Mutations in a minibinder against a bacterial DUF5615 domain-containing protein

An isoleucine on a strand, set between an arginine and a proline in the folded site, marked the binding surface of the target, a bacterial DUF5615 domain-containing protein. All structures and binding effects described here were computed, not measured in a laboratory.

Target sequence: MTIKFQADNDLNQIIISAVKRRDAAMDFQTAYASGLHGLSDPEVLAIAARDGCILVTHDLKTMPVHFARFLAEQTSSGVILVPQRLSIGEIVDGLSLIWRASSAEKWQNRIAPLPL

Starting 70-residue minibinder: MSEVEKLIETILQIIVAFEKVFGGFDATELVRELIKAIKEAKKSGGSEDSKKKIKKLLKALIKALERYAQ

Modelled complex:
């Protein structure tokens, strides 16, 4: 299955634009388009899982706890943690590699920080 | 057995991800309990009791993570 990405509320929109410029076929939903404004981490995880999307987030500190709690009762399509220190180029390279080199099935219930 | 293996892999991935993000996360007891759970699952062939024990380890992981994610 083709990978789909979901941007968390705080993900820099420049990342989404840069990813789409690199490869227009990459499906990357914005937080605005998915109605994530004002939602908690558990709610954001639930929407990403409902839509079959890998959640891409800068929330390195608390998302692992929320992800572990979510998996106690539900299935996730995956989470990618993006450290703030990474350049746009590093982030785009990592997301492009995941899209080209893996499948949606491999990301089920998986959480990983960039760089890979 | 496949479901049990996936739960174990999930717990390990969360531990690895968290250690990368938060240096100093001590997962020693969780890893020991995972080893015990793997041995028990092999003996039982992936029974419901094995799944319940691994889910308890996930809850233990959640408690350990809560200490660092304030």
């Amino acid at each position: 299955m083709t990978i789909k990405f979901q941007a968390d509320n705080d993900l820099n929109q420049i990342i989404i634009s840069a990813v789409k410029r690199r490869d227009a076929a990459m499906d990357f939903q914005t937080a605005y388009a998915s109605g994530l404004h004002g939602l908690s981490d558990p709610e954001v995880l639930a929407i990403a899982a409902r839509d079959g999307c890998i959640l891409v987030t800068h929330d390195l500190k608390t998302m692992p706890v929320h992800f572990a709690r979510f998996l106690a009762e539900q299935t996730s399509s995956g989470v990618i943690l993006v450290p703030q220190r990474l350049s746009i180029g590093e982030i785009v390279d990592g997301l492009s590699l995941i899209w080209r080199a893996s499948s949606a099935e491999k990301w089920q219930n998986r959480i990983a920080p960039l760089p890979l | 057995m496949s479901e049990v293996e996936k739960l174990i892999e999930t717990i390990l991935q969360i531990i690895v991800a968290f250690e990368k993000v938060f240096g100093g996360f001590d997962a020693t007891e969780l890893v020991r309990e995972l080893i015990k759970a793997i041995k028990e699952a092999k003996k039982s062939g992936g029974s419901e009791d094995s799944k319940k024990k691994i889910k308890k380890l996930l809850k233990a992981l959640i408690k350990a993570l809560e200490r660092y994610a304030q």

Binder helix 1 lay across that isoleucine, target I111, and reached the target's P64, F67 and A68. Binder helix 3 followed the target helix from T62 to A72. Each variant was made from and compared with the incumbent, the best design up to that point.

1. With A to T at position 17, engagement with the target likely remained steady, and the incumbent stayed. In binder helix 1, A17 had packed on target I111. Threonine kept that contact, reached target P113 and hydrogen-bonded to the I111 backbone, although these additions brought no clear predicted gain.

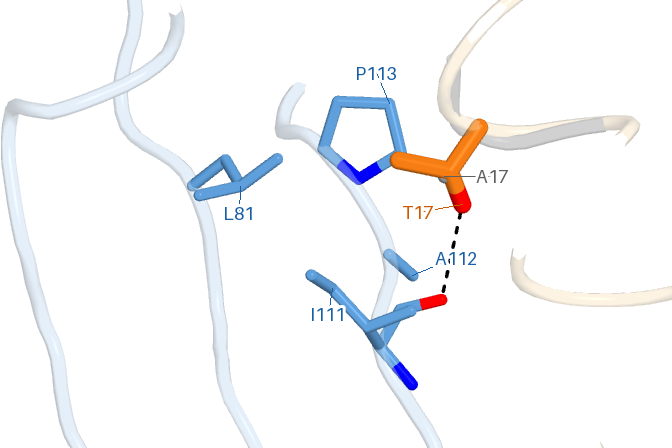
A to T at binder position 17 beside target L81, I111, A112 and P113, with the old side chain gray, the new one orange and target residues blue. Throughout, dashed lines are the polar contacts of just the one model drawn; the text counts only contacts that most of the models share.

2. The mutations I to D at position 14 and A to R at position 69 reduced predicted affinity and were dropped. Binder I14 had rested on target F67, A68 and I111, and binder A69 on target T62. The variant could not be placed reliably. Burying a carboxylate among nonpolar groups is usually costly, but either mutation could have been responsible.

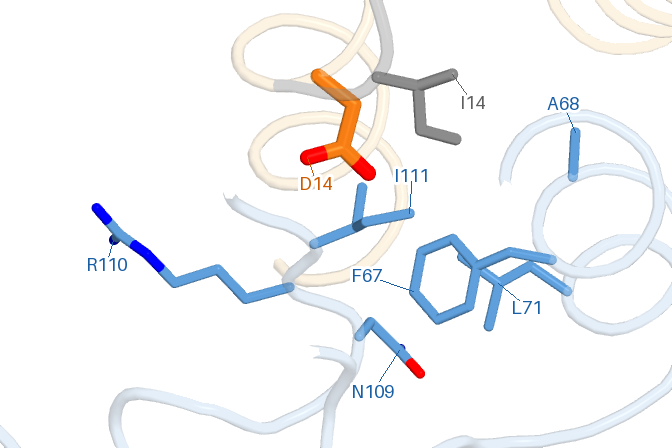
I to D at position 14, with the variant laid onto the earlier pose, near target F67, A68, L71 and I111.

3. Relative to the incumbent, Q to N at position 13 made the predicted interaction much stronger, and it was carried forward. In binder helix 1, Q13 had packed only on target R110. Asparagine also packed on target I111 and hydrogen-bonded to its backbone, while binder I14 lost touch with I111. The shorter side chain probably held its amide at a better distance from the strand.

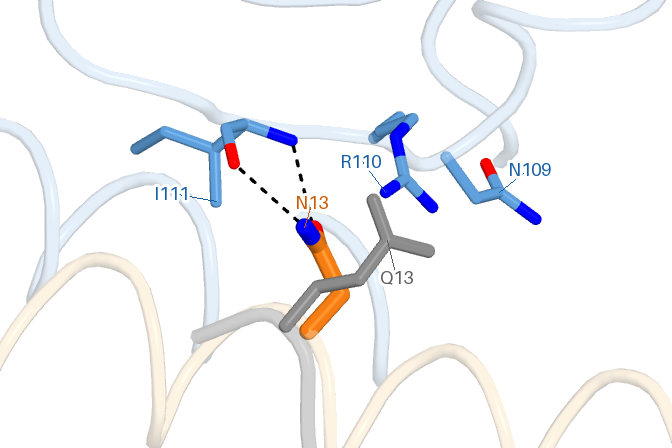
Q to N at position 13 beside target N109, R110 and I111.

4. Should the binder carry L to N at position 58, its affinity was expected to fall, so the incumbent stood. In binder helix 3, L58 had packed on target A72, whereas asparagine only grazed target A68 and A72. Binder A69 gained contact with target K61, but this apparently did not offset the lost nonpolar packing.

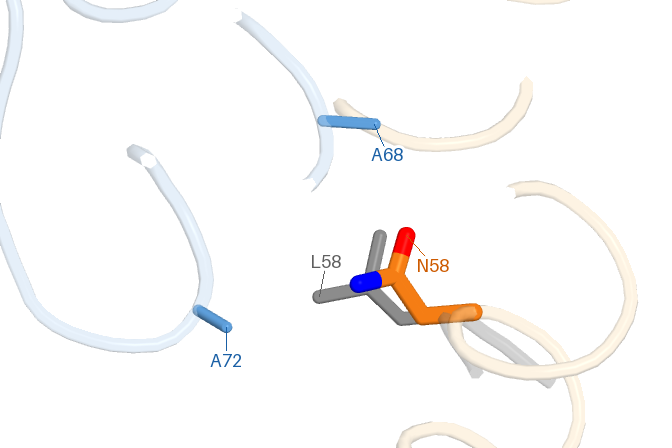
L to N at position 58 beside target A68 and A72.

5. The variant with E to Y at position 66 looked, in prediction, like a far worse binder than the incumbent and was discarded. In binder helix 3, E66 had packed against target R69 and formed a salt bridge with it. No dependable pose emerged with tyrosine, which presumably suffered from lacking the complementary charge.

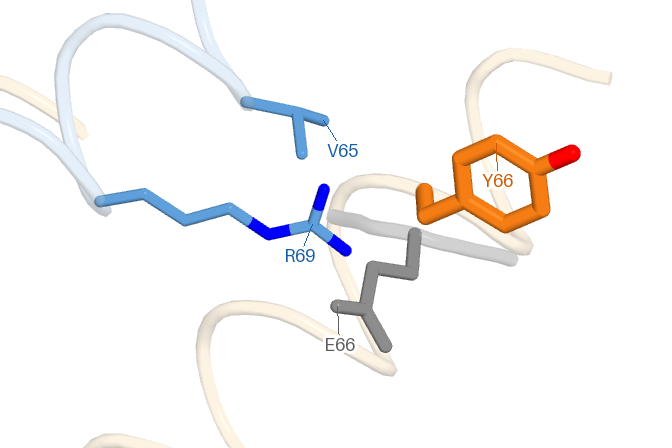
E to Y at position 66 beside target V65 and R69.

6. With K to R at position 6 and A to F at position 17, engagement likely faded sharply, and neither mutation was kept. Binder K6 had no stable contact, and arginine merely brushed target L71, Q74 and N109. Phenylalanine reached beyond target I111 to P64, L81, A112 and P113, but binder V21, F22 and L65 lost target L60, K61 and V65, respectively. The ring may have wedged the surfaces apart, although its effect was not isolated.

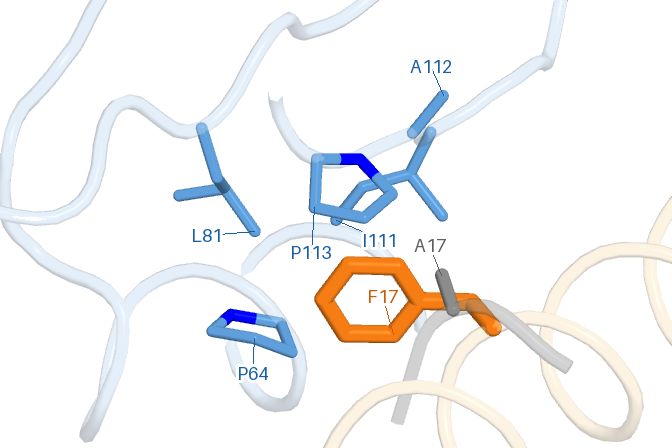
A to F at position 17 among target P64, L81, I111, A112 and P113.

7. The mutations A to G at position 17 and L to H at position 58 were together neutral for predicted affinity and were not adopted. Glycine scarcely reached target I111. Histidine kept target A72, hydrogen-bonded to the target A68 backbone and packed on target L71, as binder I14 now did too. Binder N13 lost its hydrogen bond, and binder L65 and A69 lost target V65 and T62, respectively. Gains and losses may have cancelled.

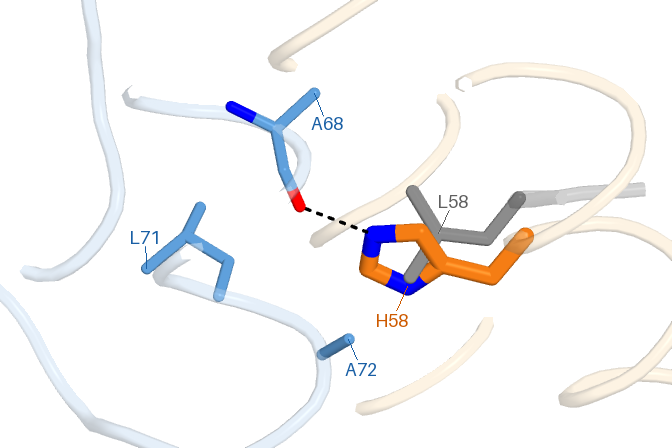
L to H at position 58 beside target A68, L71 and A72.

8. Relative to the incumbent, A to R at position 69 made the predicted interaction much weaker, and it was rejected. Near the end of binder helix 3, A69 had packed on target T62 and V65. Arginine gave up V65, kept T62, packed on target K61 and hydrogen-bonded to its backbone. A positive charge beside that lysine plausibly cost more than the bond returned.

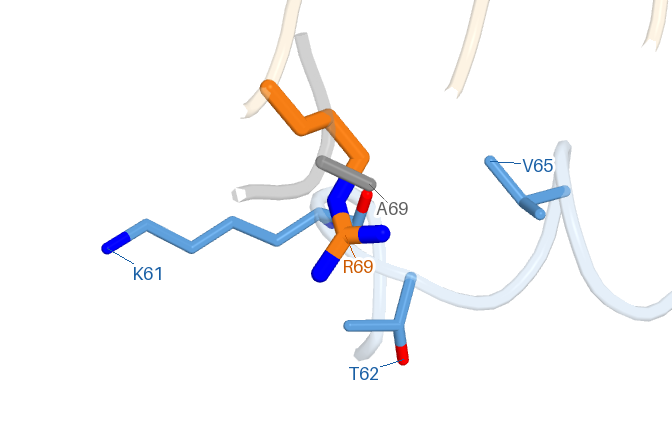
A to R at position 69 beside target K61, T62 and V65.

9. Should the binder carry E to Q at position 66 and Y to F at position 68, its affinity was expected to fall, so both were dropped. Glutamine packed on target V65 instead of pairing with target R69. Binder Y68 had grazed target K61, phenylalanine made no lasting contact, and binder A69 lost target T62. The missing salt bridge was the likeliest cause, though the mutations were not separated.

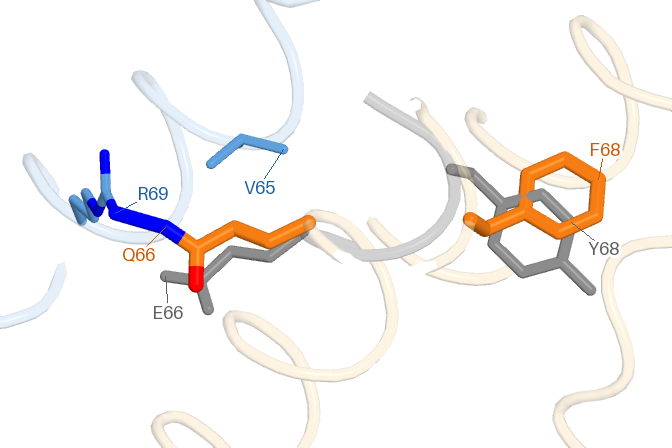
E to Q at position 66, from the variant also carrying Y to F at position 68, with target V65 and R69.

10. The variant with L to K at position 65 looked like a far worse binder in the model, and the incumbent remained. In binder helix 3, L65 had packed on target V65. Lysine yielded no reliable pose, probably because this nonpolar patch offered nothing to compensate its charge.

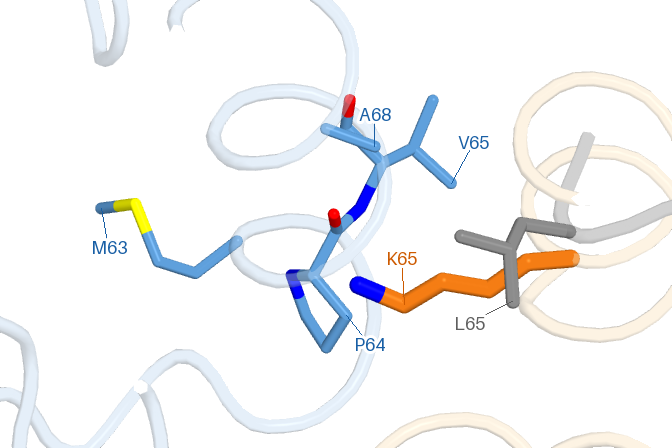
L to K at position 65, with the variant laid onto the earlier pose, near target M63, P64, V65 and A68.

11. With A to G at position 17 and V to T at position 21, engagement likely faded greatly, and the pair was discarded. Binder A17 had covered target I111, and binder V21 target L60 and P113. The variant's placement was uncertain. Glycine had been tolerated in variant 7, which cast suspicion on a polar hydroxyl at position 21, or on the combination.

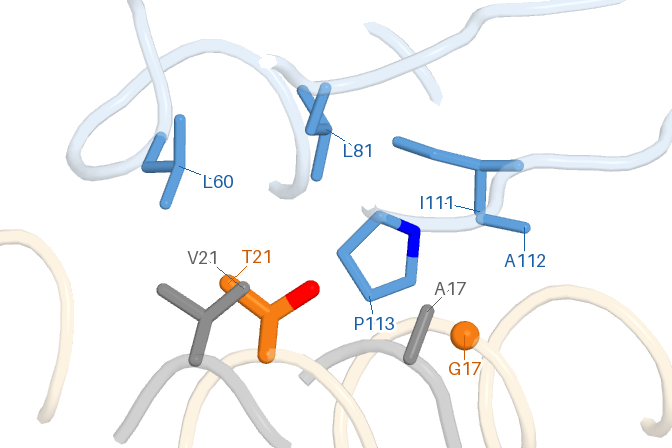
V to T at position 21 and A to G at position 17 near target L60, L81, I111, A112 and P113.

12. The mutations K to R at position 6 and E to R at position 66 greatly reduced predicted affinity and were not kept. Binder K6 had no regular partner, whereas binder E66 had paired with target R69. No trustworthy pose was found. Repulsion between R66 and target R69 would fit the other results at position 66, but a contribution from position 6 could not be excluded.

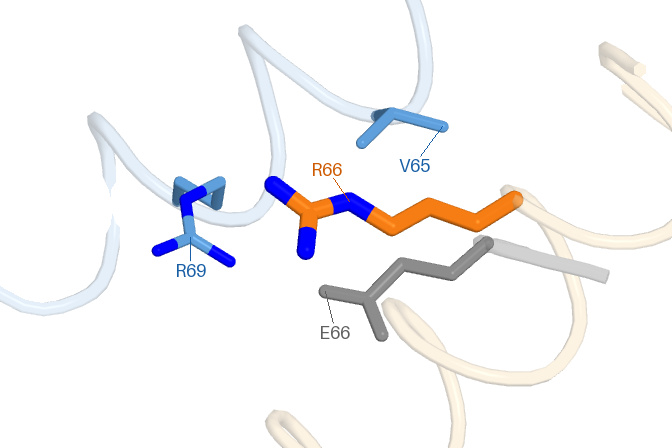
E to R at position 66 beside target V65 and R69.

13. Relative to the incumbent, A to I at position 69 made the predicted interaction stronger, and this variant became the incumbent. Isoleucine retained alanine's packing on target T62 and V65 and extended it to K61. It probably helped by covering more surface without the charge that arginine had brought.

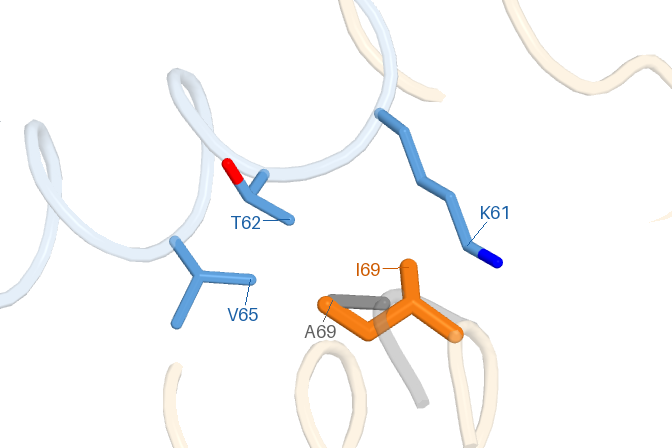
A to I at position 69 beside target K61, T62 and V65.

14. Should the binder carry L to Y at position 7, its affinity was expected to fall, so leucine was retained. Neither side chain made consistent contact with the target from this spot in binder helix 1, and the contacts left the result unexplained.

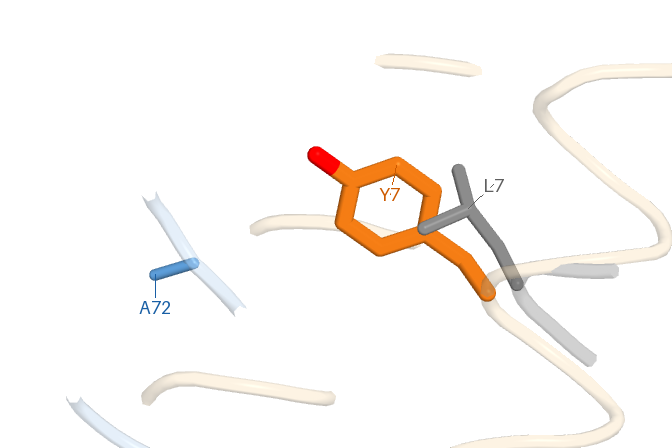
L to Y at position 7, shown with target A72.

15. The variant with A to T at position 17 and L to M at position 65 looked like a better binder in prediction, and both mutations were carried forward. Threonine again packed on target I111 and added a hydrogen bond to its backbone. Flexible methionine spread over target P64, V65 and A68, where leucine had held only V65, while binder I69 lost target K61. Threonine alone had been neutral in an earlier background, but methionine was never tested alone, so credit belonged to the pair.

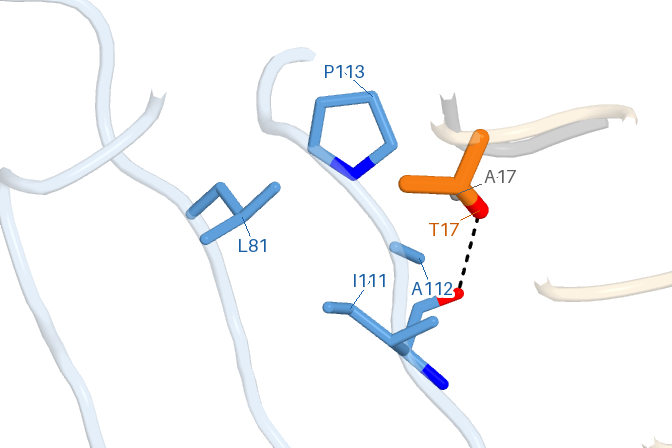
A to T at position 17 beside target L81, I111, A112 and P113.

16. With L to N at position 58, engagement likely remained steady, and the incumbent was unchanged. Asparagine traded packing on target A72 for a hydrogen bond to the target A68 backbone. Binder T17 gained target A112, binder E66 shifted its packing from target R69 to V65, and binder I69 moved from target V65 to K61. The hydrogen bond, absent in variant 4, may have compensated for the lost leucine.

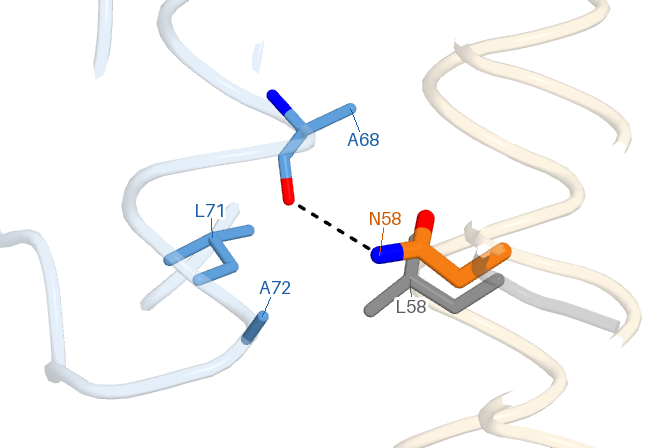
L to N at position 58 beside target A68, L71 and A72.

17. The mutation T to I at position 17 reduced predicted affinity and was rejected. Isoleucine packed on target I111 and P113 but could not form threonine's hydrogen bond to the I111 backbone, and binder K20 lost target P113. The missing hydroxyl, the added bulk or both probably accounted for the decline.

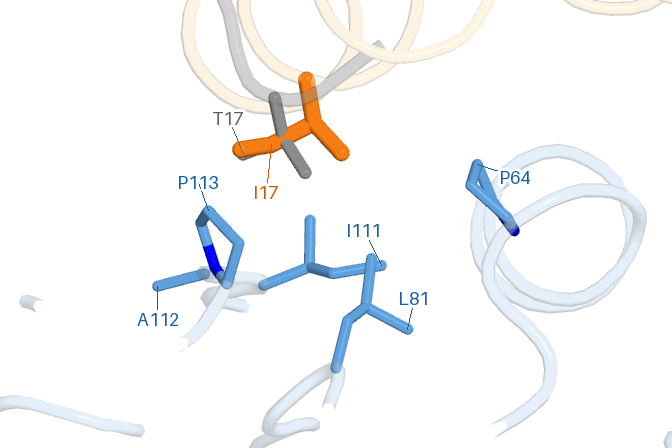
T to I at position 17 among target P64, L81, I111, A112 and P113.

The best design overall was variant 15, which carried N13, T17, M65 and I69. Its interface was modelled with confidence, and it was predicted to bind far better than the starting design.

Final sequence: MSEVEKLIETILNIIVTFEKVFGGFDATELVRELIKAIKEAKKSGGSEDSKKKIKKLLKALIKAMERYIQ

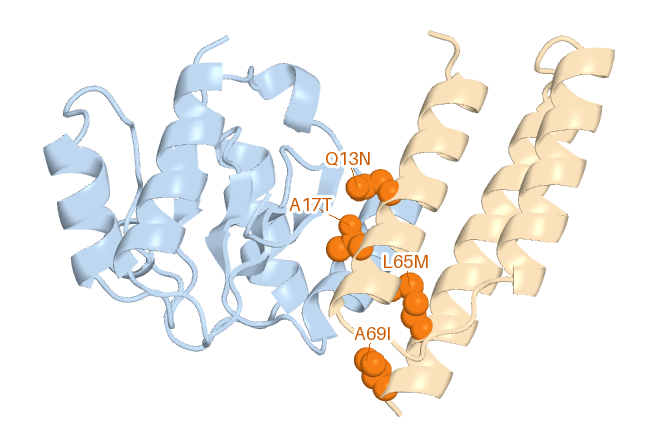
The final complex, with the target pale blue, the binder pale orange and side chains that differ from the start as orange spheres.

Along the target strand, the predictions favored compact polar side chains able to reach the I111 backbone: asparagine at binder position 13 above all, and threonine at 17, where larger nonpolar residues fared worse. They favored nonpolar packing elsewhere, with binder I14 on target F67 and A68, binder V21 on target L60, and binder M65 and I69 around target V65. Binder F18, K20, F22 and I62 also held the interface but were never varied. Position 66 was best left acidic to pair with target R69. Position 58 accommodated leucine or, in some backgrounds, a polar residue bonded to the target A68 backbone. The predictions disfavored positive charge at binder positions 65, 66 and 69, tyrosine at 7 and, on the evidence of paired mutations only, charge at 14 and polarity at 21.